Substitutions in a nanobody against a DUF4177 domain-containing protein

The target is a DUF4177 domain-containing protein: MLKWEYALLVRRRQAATTDVGWEVVFVWYGPDGSMVDVTPYGDTALAHLNRAGDQGWELVAMSEDPSLPGNNELHRYHLKRPKAVTPPPRQRMRAGGRPRRTISG

The starting nanobody, numbered sequentially rather than by an antibody scheme, is: EVQLVESGGGVVQPGGSLRLSCAASGSTSNILSMYWYRQAAGIERELIATISISGRANYVDSVKGRFTISRDNSENTMYLQMNSLRAEDTGLYYCAAERLLPDELNYYWGQGTLVTVSS

The predicted pose of the binder on its target:
Amino acid sequence: MLKWEYALLVRRRQAATTDVGWEVVFVWYGPDGSMVDVTPYGDTALAHLNRAGDQGWELVAMSEDPSLPGNNELHRYHLKRPKAVTPPPRQRMRAGGRPRRTISG
Amino acid sequence: EVQLVESGGGVVQPGGSLRLSCAASGSTSNILSMYWYRQAAGIERELIATISISGRANYVDSVKGRFTISRDNSENTMYLQMNSLRAEDTGLYYCAAERLLPDELNYYWGQGTLVTVSS
């Protein structure tokens, strides 16, 4: 049975109140919900989406928060990928190195 | 929910220094960015410094070179080192934090700490 897992890439841009513009951070929420700062791995949303694509993630939706003031931006990129079906534990077939595979169909 | 409590305000002469602290408590694991604002009498609260979760800082021009923002994520505390203080730095200093969840963004504010720069 095909199952899906989901992740979220967030691009957050905050404008300073001066001519020294803003700061952009990229945050990744994996399927377990933990937040990871991924800003060092790319300067653009496209770069981060391609990085995620290399790991099997597909972009399925994007949203932005229109209520943020000024030059503030919050973009959410929702991704999914097939979740591997965890097989039953295996035993080794060799006597000395007992297999971790169980006999199953 | 996040609670923020500022401390370190006081009275100081021009040219002096103060260090403000902002301690965060509650659901702090999802705090993304933290901020210092200040409010002088009769003026709207203004943003003066920001710090990202990774420690990158930004400042408004009027405090660049004099103020330094920092954060200690292990203690959930943000600091503002204020040097070369001027009369125009007088005001109520607020910390703020944004908490980013997958489906919402919330802001939290402290009660403020008073800084008075006078001779």

Every structure and every effect on binding described here is computed, not measured.

1. We begin with L105→A in the binder's CDR3, where leucine rests against target L74. The design is predicted to bind worse than the start and cannot be placed reliably on the target. Alanine keeps only a methyl group, so the likely cost is a lost hydrophobic contact. The start remains our incumbent, the best design so far.

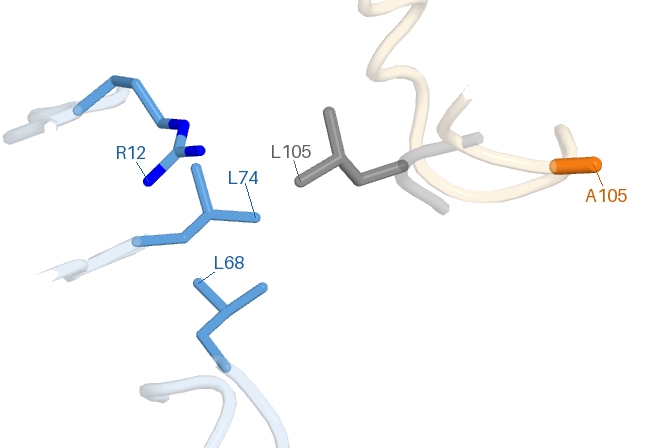
L105→A is overlaid on the earlier pose, with the old side chain gray, the new one orange, and target R12, L68 and L74 blue. The close-ups each come from a single predicted structure, whose polar contacts are dashed; the discussion ignores those that don't recur across predictions.

2. In CDR1, L32→F replaces a leucine lying against target R12 and V25. The modelled interface deteriorates, and the binder's position becomes uncertain. A larger, more rigid ring may be hard to accommodate in the interface as it stands.

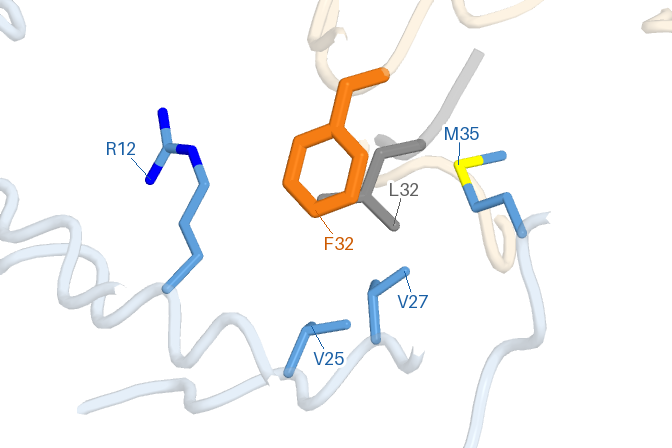
L32→F is shown with target R12, V25, V27 and M35.

3. Next is P102→L/E104→D in CDR3. The proline sits against target Y29 and makes a backbone hydrogen bond to target R76, which the glutamate only grazes. The pair is predicted to impair binding, leaving no dependable geometry. Losing proline's rigidity could loosen the loop, although we cannot separate the two substitutions.

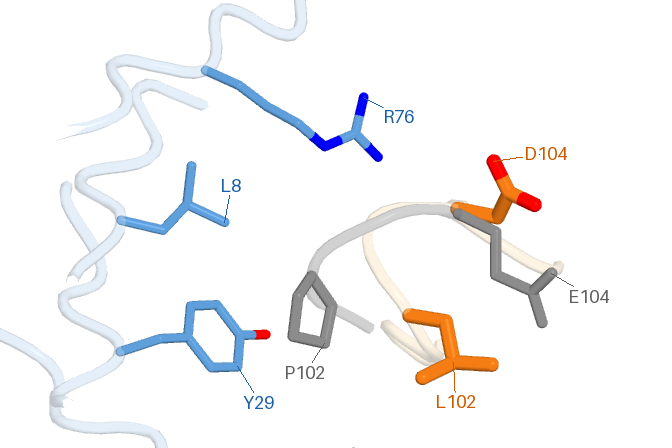
P102→L/E104→D is overlaid on the earlier pose beside target L8, Y29 and R76.

4. L100→F/L105→E changes two CDR3 leucines that both touch target L74. Binder L100 also meets target V10, and its backbone hydrogen-bonds to target Y29. This design is predicted to bind worse, and its contacts are unresolved. Either extra bulk or a charge beside this hydrophobic patch could be responsible.

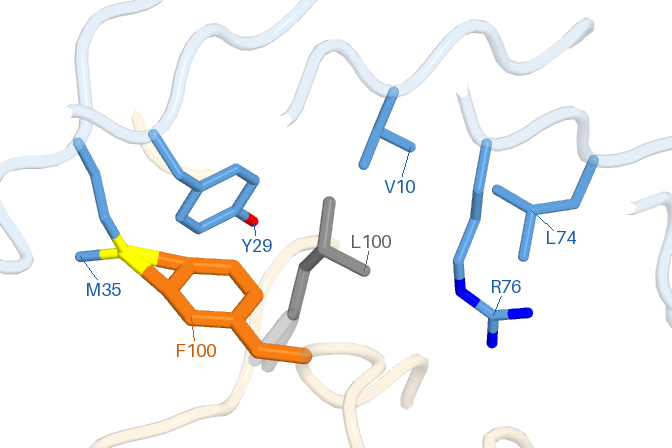
L100→F appears among target V10, Y29, M35, L74 and R76.

5. Moving to CDR2, R56→H replaces an arginine that lies against target E23. The substitution is predicted to destabilize the complex, and no trustworthy arrangement emerges. Histidine is shorter and mostly uncharged, so it is probably a poorer partner for an acidic neighbour.

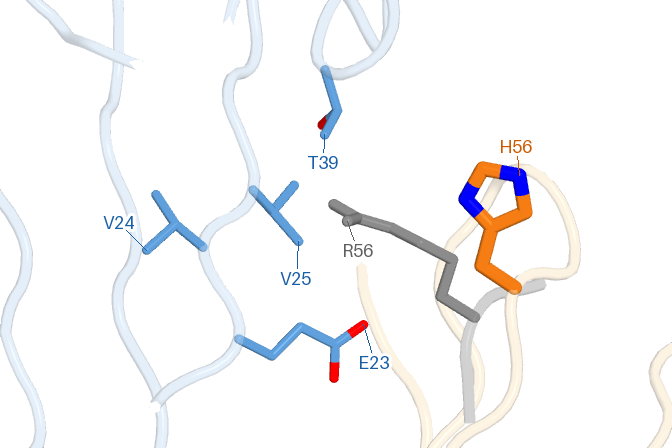
R56→H is shown near target E23, V24, V25 and T39.

6. L32→Q puts a polar amide where the CDR1 leucine meets target R12 and V25. The modelled interface deteriorates, with the docking left in doubt. Glutamine presumably offers the valine less nonpolar surface and is costlier to remove from water. The start is still the incumbent.

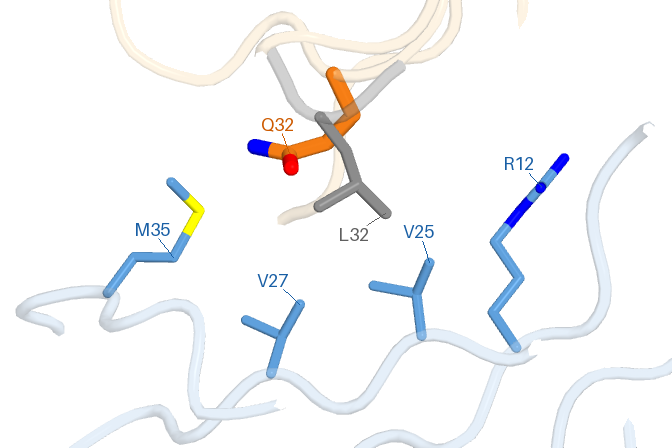
L32→Q appears beside target R12, V25, V27 and M35.

7. S52→T adds a methyl group to a CDR2 serine that touches target E23. The modelled interface improves. Threonine keeps that contact and also reaches target V25, suggesting that the methyl supplies some hydrophobic packing without sacrificing the hydroxyl. This design becomes the incumbent.

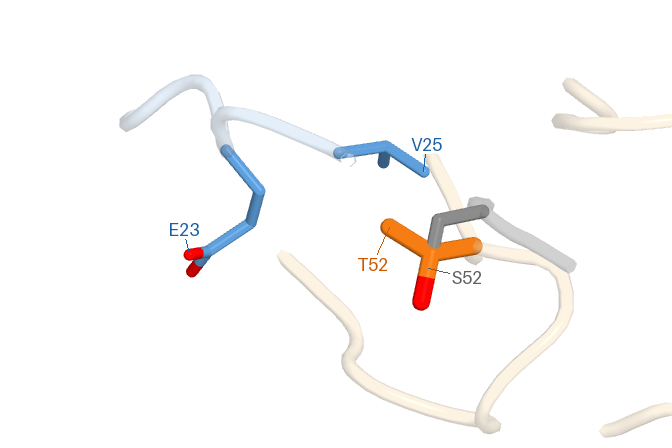
S52→T is shown with target E23 and V25.

8. Now consider L100→Y/L105→I. Binder L100 contacts target V10 and L74 and bonds through its backbone to Y29, while binder L105 now only brushes target R12, L68 and L74. The design is predicted to bind far worse and has no reliable placement. Both designs with a ring at position 100 lose ground, which hints at limited room, but each also changes position 105.

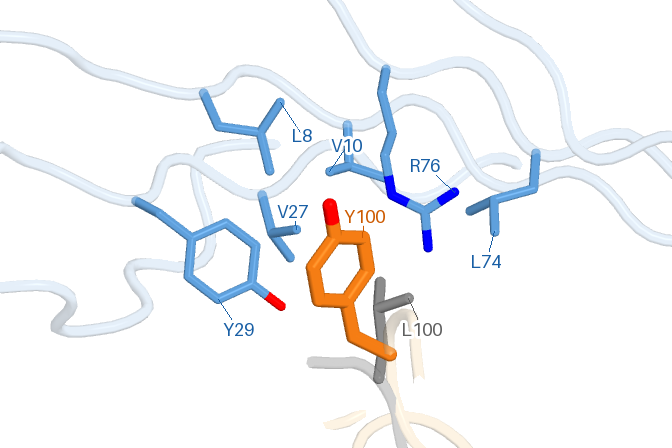
L100→Y is overlaid on the earlier pose among target L8, V10, V27, Y29, L74 and R76.

9. S54→G removes a CDR2 side chain that scarcely reaches target D37. The substitution is predicted to improve binding. Glycine is just as peripheral, so the contacts do not explain the gain, though its backbone freedom might help the loop settle. G54 joins T52 in the incumbent.

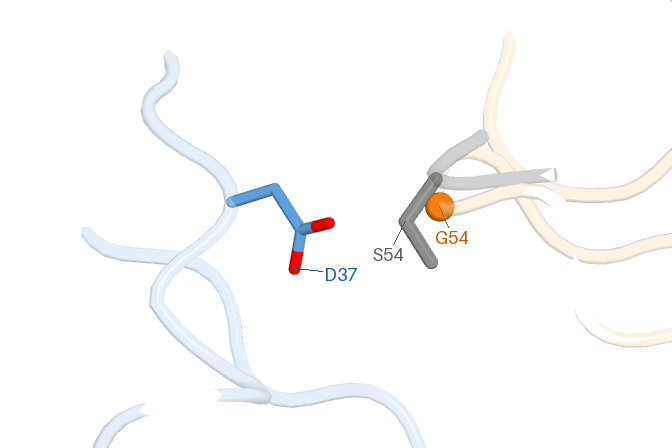
S54→G appears beside target D37.

10. N30→Y/L32→F brings two aromatic rings into CDR1. The asparagine makes only glancing contact with target Y29 and M35, and the leucine now rests on target R12 and M35. The pair is predicted to stabilize the complex, and both are carried forward. Y30 lies against target Y29 and M35 and hydrogen-bonds to the backbone of G33, while F32 covers target V25, V27, M35 and D37. The binder also shifts: its Y35 and framework L47 reach target A15, L47 leaves target V20, and T52 trades target E23 and V25 for a hydrogen bond to D37. The rings plausibly suit this largely nonpolar strand surface. Since L32→F alone is unfavorable in design 2, its value seems to depend on Y30, the CDR2 substitutions, or both.

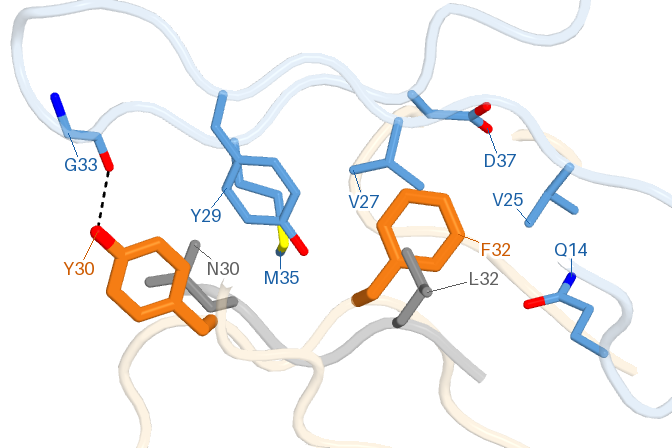
N30→Y/L32→F is shown with target Q14, V25, V27, Y29, G33, M35 and D37.

11. F32→L/D103→T takes the ring off target V25, V27, M35 and D37, and replaces a CDR3 aspartate that skims target R76. The modelled interface deteriorates. Leucine returns to target R12 and M35, and the earlier shift reverses: binder Y35 and L47 leave target A15, L47 regains target V20, and T52 gives up its bond to target D37 for E23 and V25. This suggests that F32 supports the shifted arrangement, although D103→T may contribute to the loss.

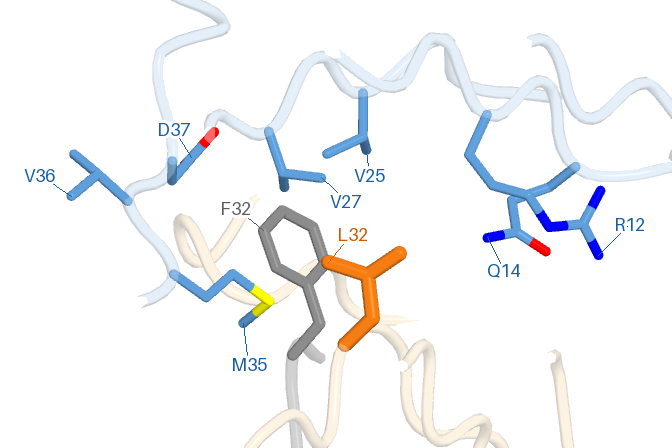
F32→L appears among target R12, V25, V27, M35 and D37.

12. Y30→G removes the CDR1 side chain that lies on target Y29 and M35 and bonds to the G33 backbone. The design is predicted to bind far worse, and its position on the target is unclear. Glycine replaces neither ring nor hydroxyl and may also slacken the loop, so this single substitution argues that tyrosine is an anchor.

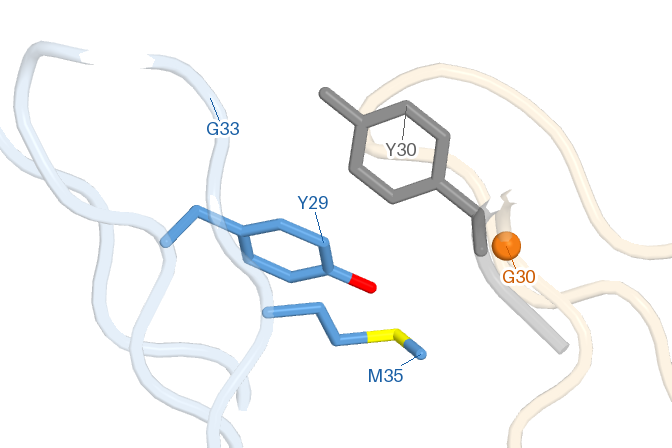
Y30→G is shown with target Y29, G33 and M35.

13. Y30→G/E104→D takes the same tyrosine away from target Y29, G33 and M35, and shortens the CDR3 glutamate at the edge of target R76. The modelled interface deteriorates sharply, again without a credible arrangement. Losing tyrosine is probably explanation enough, and aspartate offers no rescue.

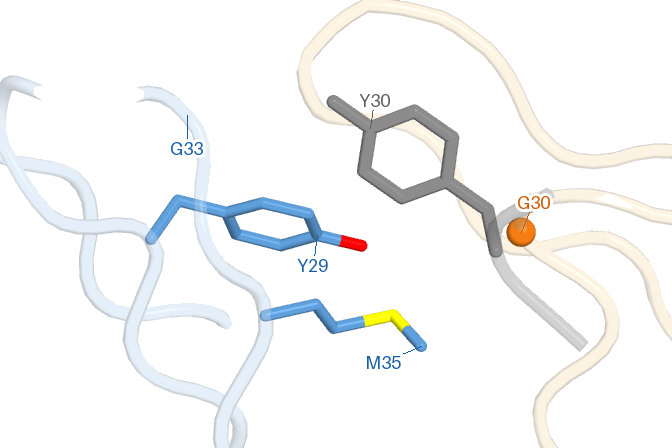
Y30→G appears beside target Y29, G33 and M35.

14. I31→M changes the CDR1 residue between the two rings, which has only marginal contact with target M35. It is predicted to impair binding severely. Methionine remains marginal, but binder Y35 loses target A15 and binder L47 loses target A15 and A16. New hydrogen bonds, from binder Y35 to target Q14 and binder N58 to target E23, evidently do not compensate. Branched isoleucine may act indirectly, by shaping the loop.

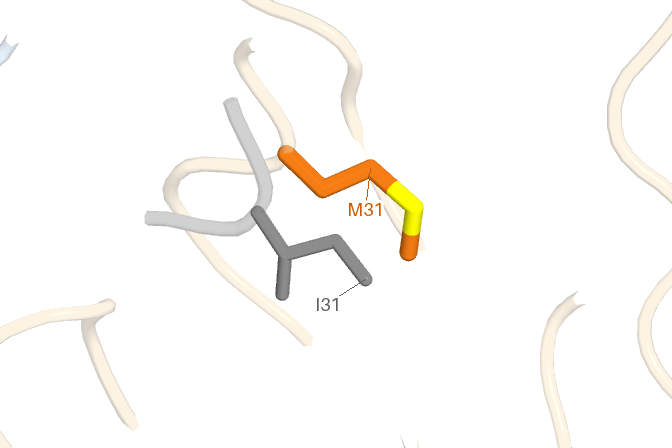
I31→M is shown with no target residue close enough to draw.

15. F32→V puts a small, branched side chain where the ring spans target V25, V27, M35 and D37. This is predicted to destabilize the complex greatly, and we cannot assign new contacts. Valine is hydrophobic but probably too short to bridge these strands, consistent with the milder loss in the leucine-bearing design 11.

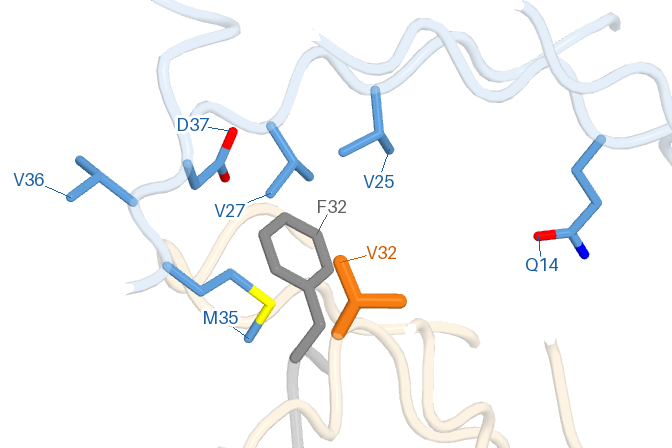
F32→V appears among target Q14, V25, V27, M35 and D37.

16. L105→A/Y107→M alters CDR3, where leucine now leans on target R12 and L68 and tyrosine just grazes target A15. The design is predicted to bind better and becomes the incumbent. A105 hardly reaches target R12, and M107 has no persistent partner, so new contacts do not explain the gain. Trimming the loop may suit the shifted binder. L105→A alone is unfavorable in design 1, so either the changed background or M107 appears to matter.

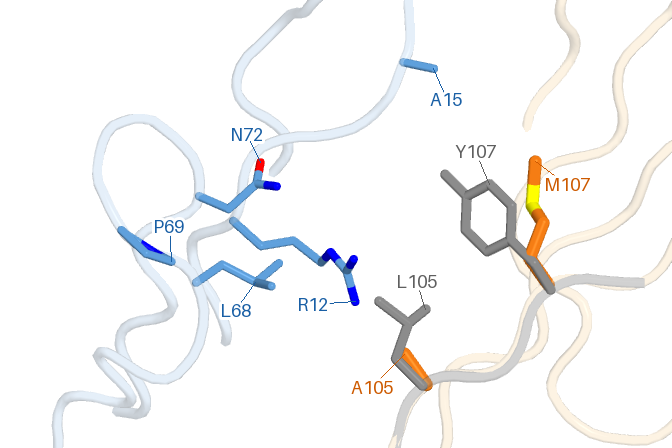
L105→A/Y107→M is shown with target R12, A15, L68, P69 and N72.

17. R56→V/Y59→R alters CDR2. The arginine forms salt bridges with target E23 and D37, and both touches and hydrogen-bonds to T39, while the tyrosine's backbone bonds to target T17. The modelled interface deteriorates badly. V56 meets only target P40, R59 finds no lasting contact, and binder T52 loses its packing against target D37. Removing the positive charge between two acids is the likeliest cause, though position 59 may share the blame.

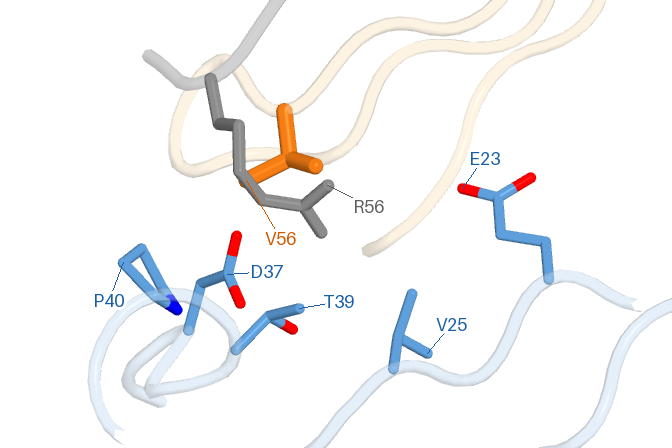
R56→V appears beside target E23, V25, D37, T39 and P40.

The best design overall is design 16, which carries N30→Y/L32→F/S52→T/S54→G/L105→A/Y107→M and is predicted to bind far better than the start: EVQLVESGGGVVQPGGSLRLSCAASGSTSYIFSMYWYRQAAGIERELIATITIGGRANYVDSVKGRFTISRDNSENTMYLQMNSLRAEDTGLYYCAAERLLPDEANMYWGQGTLVTVSS

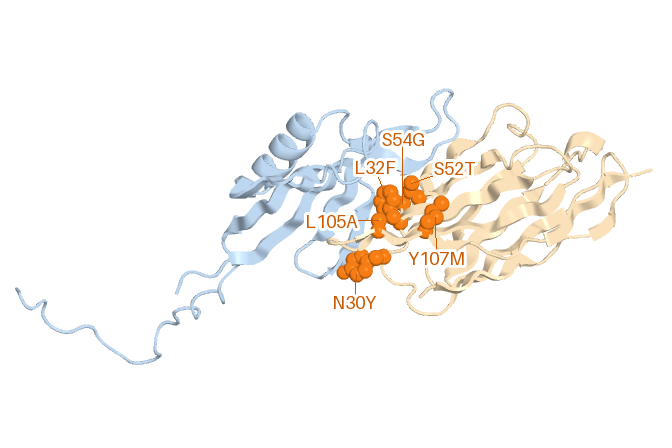
The final complex has the target in pale blue and the binder in pale orange, with side chains that differ from the start as orange spheres.

So what does this target want? The predictions favor an aromatic pair in CDR1 over the strand surface around target V25, V27, Y29 and M35: tyrosine at 30, which adds a hydrogen bond, and phenylalanine at 32, with isoleucine kept between them. In CDR2 they favor threonine at 52 to bond with target D37, glycine at 54, and arginine at 56 to bridge target E23 and D37.

In CDR3, the favored design retains L100 and P102, whose backbones bond to target Y29 and R76, although neither is varied alone. Binder E98 pairs with target R12, S33 bonds to target Q14, and Y35, L47, Y59 and V60 line target residues 15 to 17, but their individual contributions are untested. A105 and M107 are favored together in the shifted arrangement.

The predictions argue against shrinking the CDR1 rings, putting methionine at 31 or removing the charge at 56, and more tentatively against a ring at 100. They also favor judging each substitution in context, since two that lose alone at the start belong to the best design.